Engineer: A methionine stands out on this target, ringed by hydrophobic side chains of an antibody Fv. The target is a LuxR C-terminal-related transcriptional regulator from Cohnella ginsengisoli.

Target sequence: MPSEPLTPREREVARRLVMGETNAQIGASLYMSEAAVKKHVNAMLSKYGLRNRTQLAARLLEKGAERLGH

Starting Fv: VH: EVQLVQSGPELKKPGASVKVSCKASGYNSNAPILNWVRQAPGQGLEWMGWINMSTGMLTYADDFKGRFVFSLDTSVSTAYLQISSLKAEDTAVYYCEREGVESNWGQGTLVTVSS VL: DIQVTQSPSSLSASVGDRVTITCITSTDVLSQLNWYQQKPGKVPKLLISGATNLAPGVPSRFSGSGSGTDFTLTISSLQPEDVATYYCLQSFLPLSTFGQGTKVEIK

In silico complex, binder last:
């Protein structure tokens, strides 16, 4: 469980992150700067207590599957 | 400006295979996620899955795990949908869609499977 | 899989009427829900992303609301060019699911 809920912008970034987009690609897709994307990724890493993007992607996919009951 | 141009209509017999192409022309690689969506005649939209055109990472919807295969040729910025062992119920328009706030749809490819 | 139930399946209304279309998901999708418009013979077009965000170029009479499992697309004043089938799409990872669609017609 994250230490606090993801914000709407963090949720948009999370979807793109698990689909394999880079921070630059996420920025282009969501009309935000690469720096802003990095800030959202770091906020999510902090909320989950994770060290890197790969761990975050795995955790987000795991949580999605749990919500679907699979 | 990105345009998605799909291959032309296909008429196939049951048991055959078909390969639909979706070329991202006029491009850039900044929006790499491509969805495949099916619409049978007179029916609603069905999401089939996505592929990341930069990495090849992909996911299929449960109903499309098996005979449906997404692939890429990155040298020509083209995604493919291959359907094997075609059945009459595969008759539909198949769309590719570039995911993003400025969602772009290909024009659709009609695949007709008839004896 | 997340089930998506869209209602009504069809409706008929007069020009100027307020139209509402609902989409109910089987689980919380964290507002990852889009609305699409498909006019007869045309490709689908994105209207609303993230439950509430109006896509570029979409008229302001279209709006999206809701959170959790209950979502609504509203057309504040129906126009003749709004004749179409409308679809919601939940996009909560890892999969997406379209609703069954709502056909909107003018009386």

What surrounds that methionine?

Analyst: Target Met19 lies against Ile33, Trp50 and Met57 of the heavy chain, HC. The light chain, LC, reaches target Arg11, Arg15 and Arg67. Numbering is sequential along each chain. All structures and binding changes here come from a computer model's assessment of predicted interfaces, with nothing measured.

Engineer: Take HC P32L. The proline rests against target Glu21 and Gln25. What does leucine do?

Analyst: Predicted affinity decreases. Leu32 finds no steady contact, and HC Asn30 loses target Ala28. Proline's compact ring probably both fits here and holds the loop in shape. The starting Fv remains the working design, against which each variant is compared.

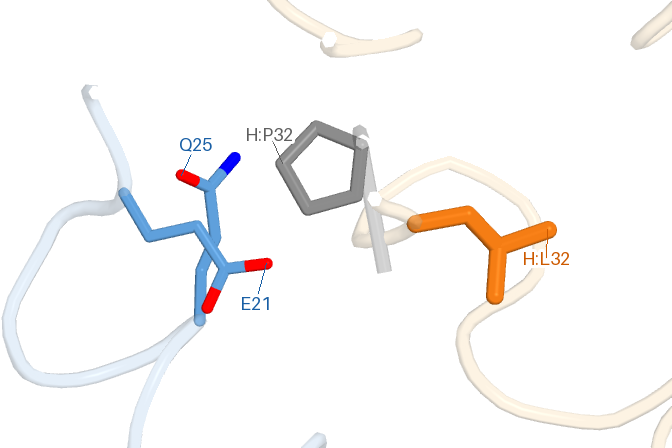
HC P32L beside target Glu21 and Gln25, with the old side chain gray, the new one orange and target residues blue. In every panel, a dashed line is a polar contact in that particular model; the text counts only contacts that most of the models share.

Engineer: What about HC I33F? The isoleucine touches target Met19 and Glu21.

Analyst: Predicted affinity decreases sharply, and the model cannot place the antibody reliably. With no contacts to read, I can only infer that an aromatic ring is too bulky beside the methionine.

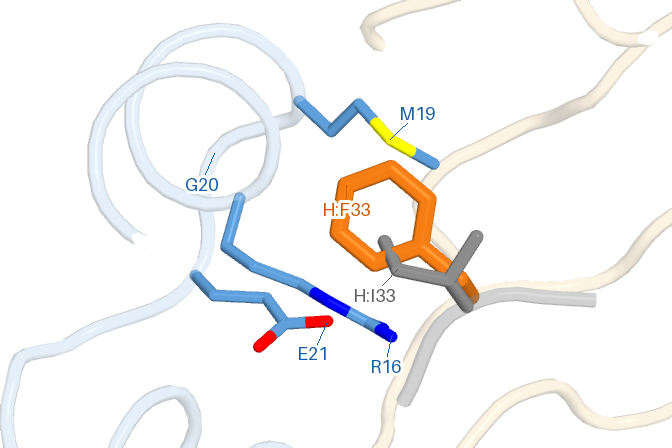
HC I33F with target Arg16, Met19, Gly20 and Glu21.

Engineer: LC Phe92 lies against target Arg67. How does F92H fare?

Analyst: Predicted affinity is about the same. Histidine only grazes target Gly64 and Arg67, suggesting that the phenylalanine contact contributes little in this pose. The working design keeps Phe92.

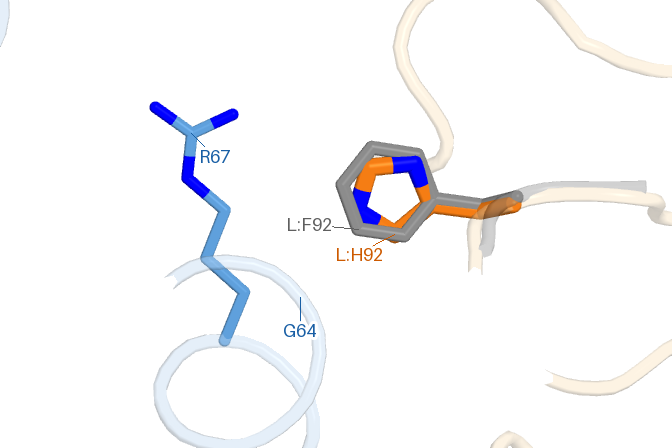
LC F92H with target Gly64 and Arg67.

Engineer: And LC S91V, where the serine's backbone hydrogen-bonds to target Arg15?

Analyst: There is no real change in predicted affinity. Valine keeps the bond, which needs no particular side chain, and adds packing against Arg15 without evident benefit. Serine stays.

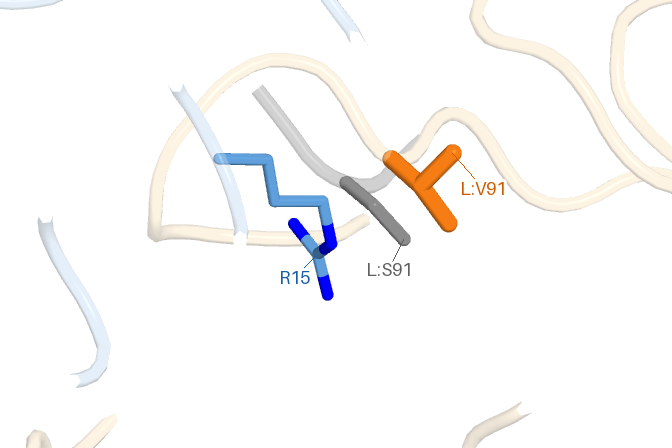
LC S91V beside target Arg15.

Engineer: HC P32E puts an acid where proline meets target Glu21 and Gln25. What happens?

Analyst: There is a large decrease in predicted affinity, and no dependable binding arrangement emerges. Like leucine, glutamate gives up proline's backbone constraint. It would also bring negative charge near Glu21, which may explain the greater penalty.

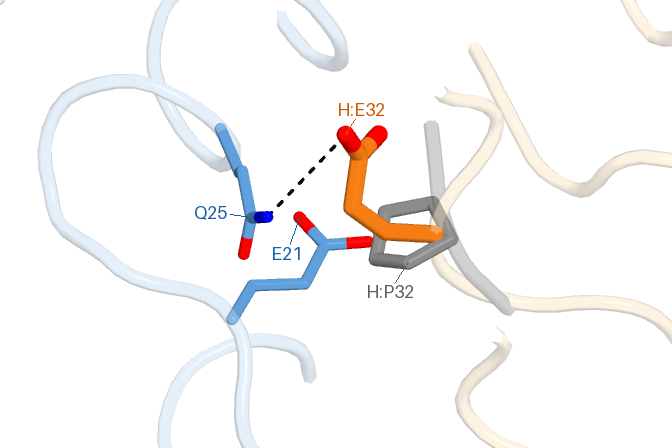
HC P32E with target Glu21 and Gln25.

Engineer: LC Ala55 has no steady contact with the target. Does A55V matter?

Analyst: Predicted affinity holds level. Valine makes no steady contact either, so the added bulk apparently has nothing to act on. The mutation is not kept.

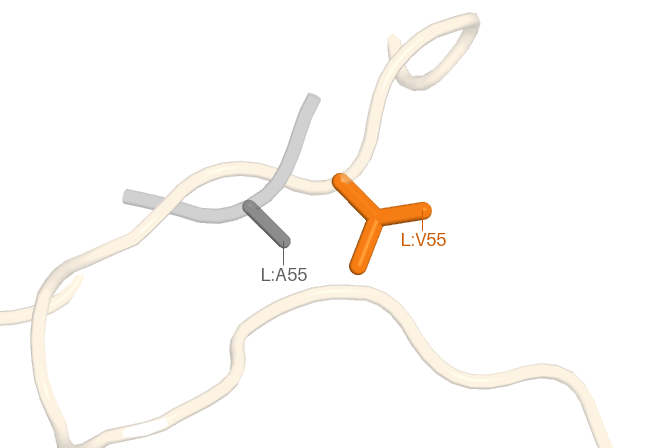
LC A55V, with no target residue close enough to draw.

Engineer: HC Glu102 hydrogen-bonds to target Tyr31 and sits against it. What comes of E102A?

Analyst: It leaves predicted affinity essentially unchanged, although alanine loses both interactions. Water competes for exposed polar groups, so that hydrogen bond may have been worth little. The working design retains Glu102.

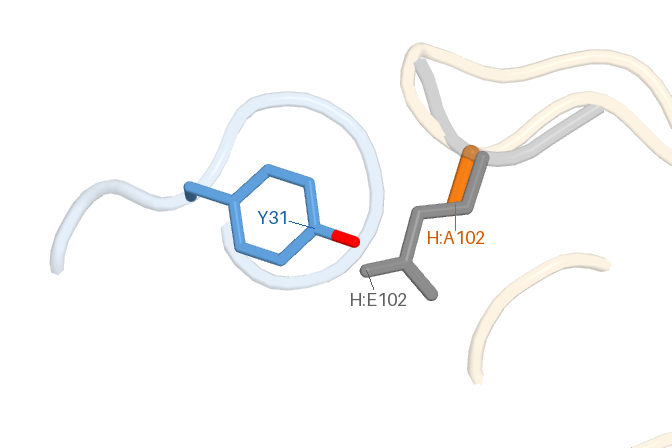
HC E102A with target Tyr31.

Engineer: HC Ser54 hydrogen-bonds to target Gln25. How about S54N?

Analyst: With asparagine, predicted affinity decreases. It scarcely reaches Gln25, and a new hydrogen bond between LC Thr27 and target Arg67 does not compensate. Asparagine can form hydrogen bonds too, but the short hydroxyl seems to have the geometry this spot needs.

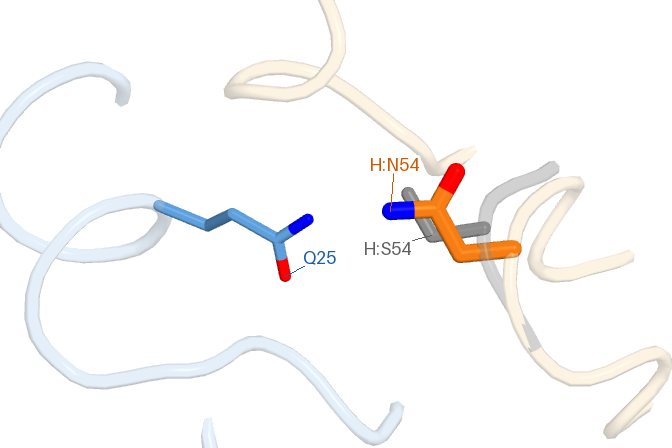
HC S54N beside target Gln25.

Engineer: LC Leu30 leans on target Arg11. What does L30M give?

Analyst: Much the same predicted affinity. Methionine leans on Arg11 as well, and either nonpolar side chain can presumably cover the arginine's hydrocarbon stem. Leucine stays.

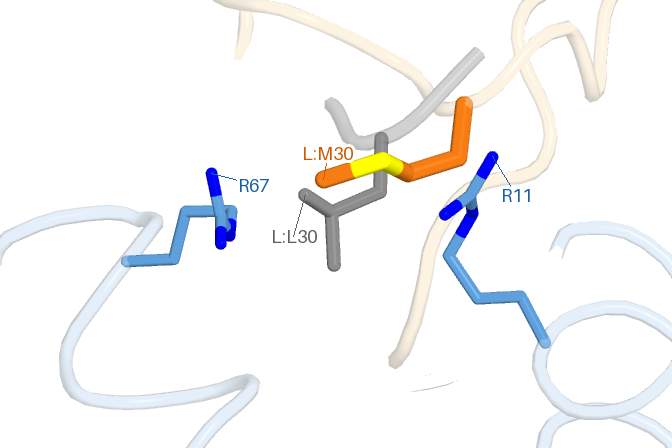
LC L30M with target Arg11 and Arg67.

Engineer: Its neighbor, LC Val29, makes no steady target contact. What happens with V29F?

Analyst: Predicted affinity increases, and this variant becomes the working design. Phe29 lies against target Lys63, Gly64 and Arg67. Glycine leaves room for a ring, and the long basic side chains offer nonpolar stems, so phenylalanine plausibly fills space that valine could not reach.

The surrounding contacts shift too. The LC Asp28 backbone now hydrogen-bonds to target Arg11, LC Leu30 moves from Arg11 to target Leu6, and LC Gln32 meets target Glu12, while LC Ser91 loses its bond to target Arg15. That rearrangement may be part of the gain.

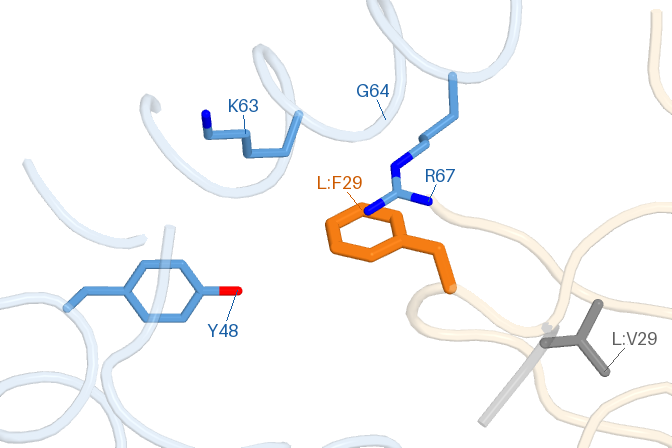
LC V29F with target Tyr48, Lys63, Gly64 and Arg67, the old binder laid onto the new pose.

Engineer: Suppose LC F29E replaces that ring against target Lys63, Gly64 and Arg67 with an acid?

Analyst: Predicted affinity stays about level with the working design. Glu29 forms a salt bridge with target Arg67, and its backbone hydrogen-bonds to target Arg11. This basic patch apparently accepts charge pairing as readily as aromatic packing, provided the side chain reaches it. Phe29 is carried forward.

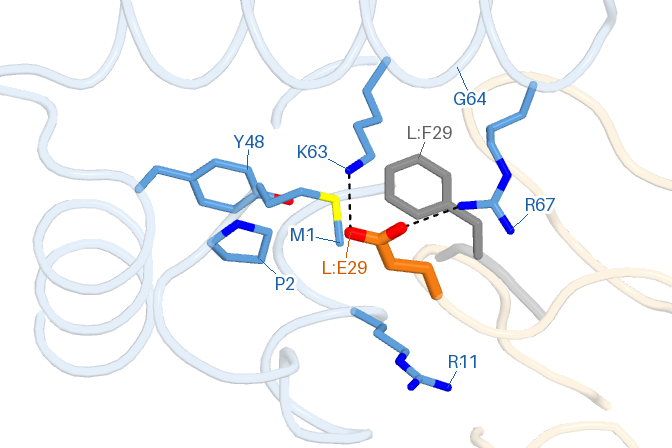
LC F29E with target residues including Arg11, Lys63, Gly64 and Arg67.

Engineer: LC Ser31 now hydrogen-bonds to target Arg11 through its backbone. And S31Q?

Analyst: The effect on predicted affinity is negligible. Glutamine only brushes Arg11, so that bond may be dispensable, and the longer side chain finds no firm partner. Serine is retained.

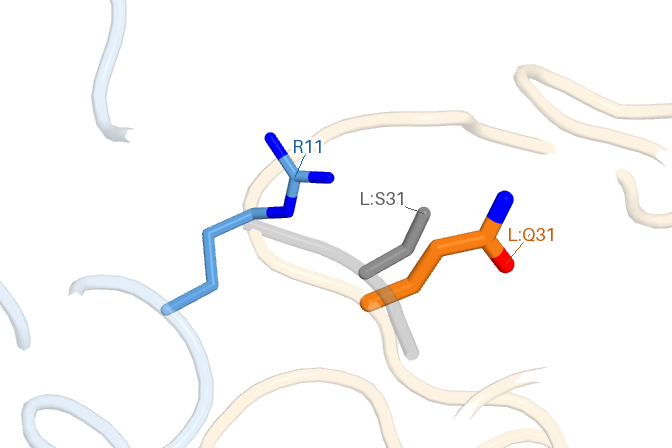
LC S31Q beside target Arg11.

Engineer: LC Gln32 hydrogen-bonds to the backbone of target Arg11 and touches Glu12. What does Q32I do?

Analyst: It increases predicted affinity and joins the working design. Isoleucine cannot make that side-chain bond, but it nestles against target Arg11, Glu12 and Arg15. Meanwhile LC Leu93 trades packing on Arg15 for a backbone hydrogen bond to it. The likely lesson is that charged residues along a helix can present a nonpolar surface through their stems, which a branched hydrophobic side chain covers well.

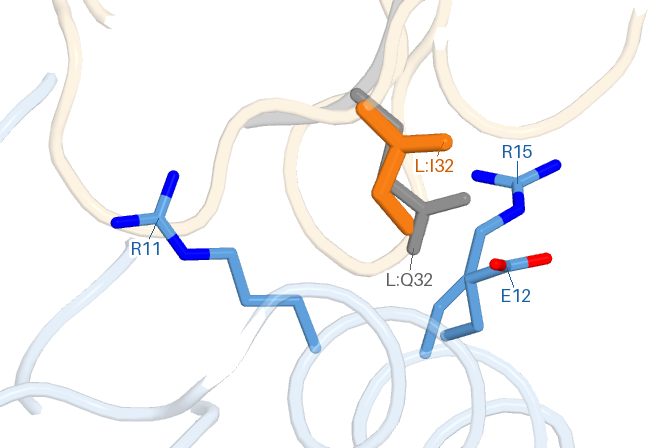
LC Q32I with target Arg11, Glu12 and Arg15.

Engineer: In the working design, HC Glu99 forms salt bridges with target Arg15 and Arg16 and also lies against Arg16. What about E99D?

Analyst: Predicted affinity increases with aspartate, so the working design takes it on. Asp99 keeps both salt bridges and loses the packing. The contacts alone don't explain the gain, though a shorter acid may fit the spacing better and has less flexibility to give up on binding.

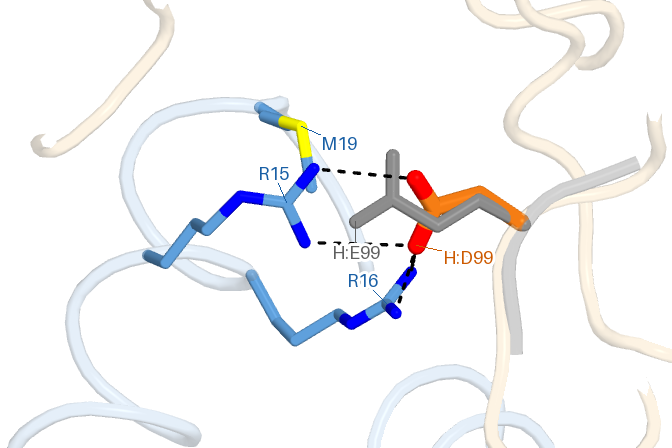
HC E99D with target Arg15, Arg16 and Met19.

Engineer: HC Ile33 still touches target Met19 and Glu21. How does I33P fare?

Analyst: Predicted affinity decreases steeply. Proline still touches both residues, but its surroundings change. HC Pro32 leaves target Glu21 and Gln25 for Ser29, and HC Asn52 loses its hydrogen bond to the target Met19 backbone. HC Asn30 gains contact with target Ala24, and the HC Ala31 backbone bonds to target Gln25, without making up the loss. A second consecutive proline probably distorts the loop, so isoleucine stays.

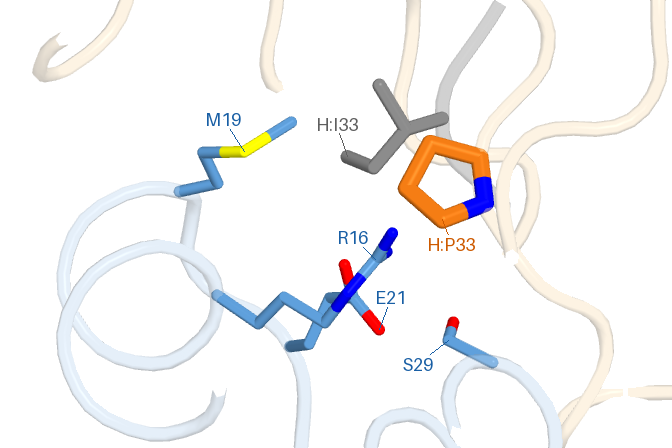
HC I33P with target Arg16, Met19, Glu21 and Ser29.

Engineer: And HC I33F in the present working design, again replacing the isoleucine against target Met19 and Glu21?

Analyst: Once more the decrease in predicted affinity is large, with no trustworthy pose. The mutations elsewhere have apparently made no room for the ring. Taken with proline, this suggests the position is sensitive to both side-chain size and backbone shape.

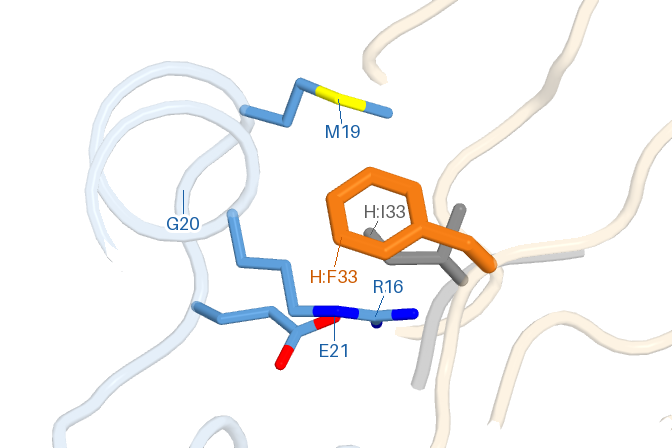
HC I33F in the current working design, with target Arg16, Met19, Gly20 and Glu21.

Engineer: What about LC S31T, at the serine whose backbone bonds to target Arg11?

Analyst: Predicted affinity barely moves. Threonine preserves the backbone bond, and, as with glutamine, the side chain seems to matter little. Ser31 remains.

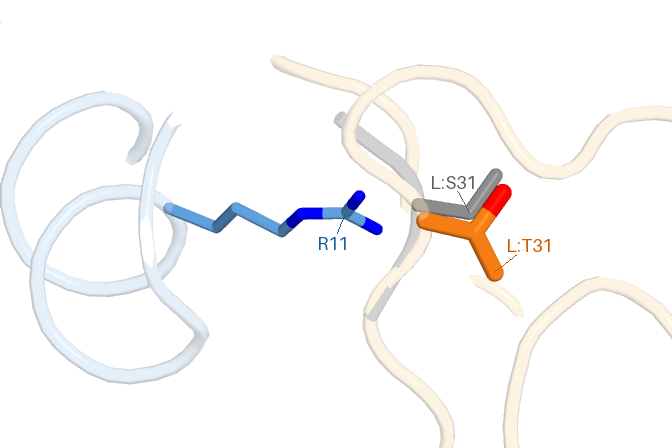
LC S31T beside target Arg11.

Engineer: Which design comes out best overall?

Analyst: The one combining LC V29F, LC Q32I and HC E99D. Its predicted affinity shows a large increase over the start, and its interface is modelled with confidence.

Final Fv: VH: EVQLVQSGPELKKPGASVKVSCKASGYNSNAPILNWVRQAPGQGLEWMGWINMSTGMLTYADDFKGRFVFSLDTSVSTAYLQISSLKAEDTAVYYCERDGVESNWGQGTLVTVSS VL: DIQVTQSPSSLSASVGDRVTITCITSTDFLSILNWYQQKPGKVPKLLISGATNLAPGVPSRFSGSGSGTDFTLTISSLQPEDVATYYCLQSFLPLSTFGQGTKVEIK

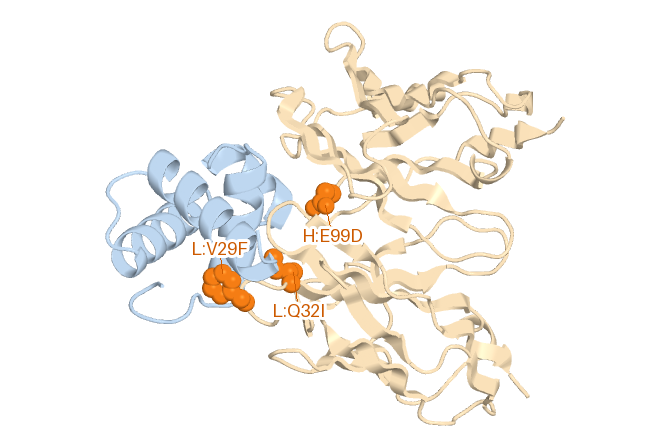
The whole final complex, with the target pale blue, the binder pale orange and side chains that differ from the start as orange spheres.

Engineer: So what does this target want from a binder?

Analyst: Around target Met19, Glu21 and Gln25, the predictions favor a close fit: proline at HC 32, isoleucine at HC 33 and serine's small hydroxyl at HC 54. HC Trp50, Asn52 and Met57 complete that region, though no variant tests them.

Along the charged helix, they favor a short acid at HC 99 for target Arg15 and Arg16, and a branched hydrophobic side chain at LC 32 over target Arg11, Glu12 and Arg15. At LC 29, they favor a side chain that reaches target Arg67, whether an aromatic ring or glutamate. LC 30, 31, 55, 91 and 92 and HC 102 tolerate the mutations tried, without a predicted gain.

They argue against leucine or especially glutamate at HC 32, phenylalanine or proline at HC 33, and asparagine at HC 54, all of which appear to disturb the fit around the target's methionine and its neighbors.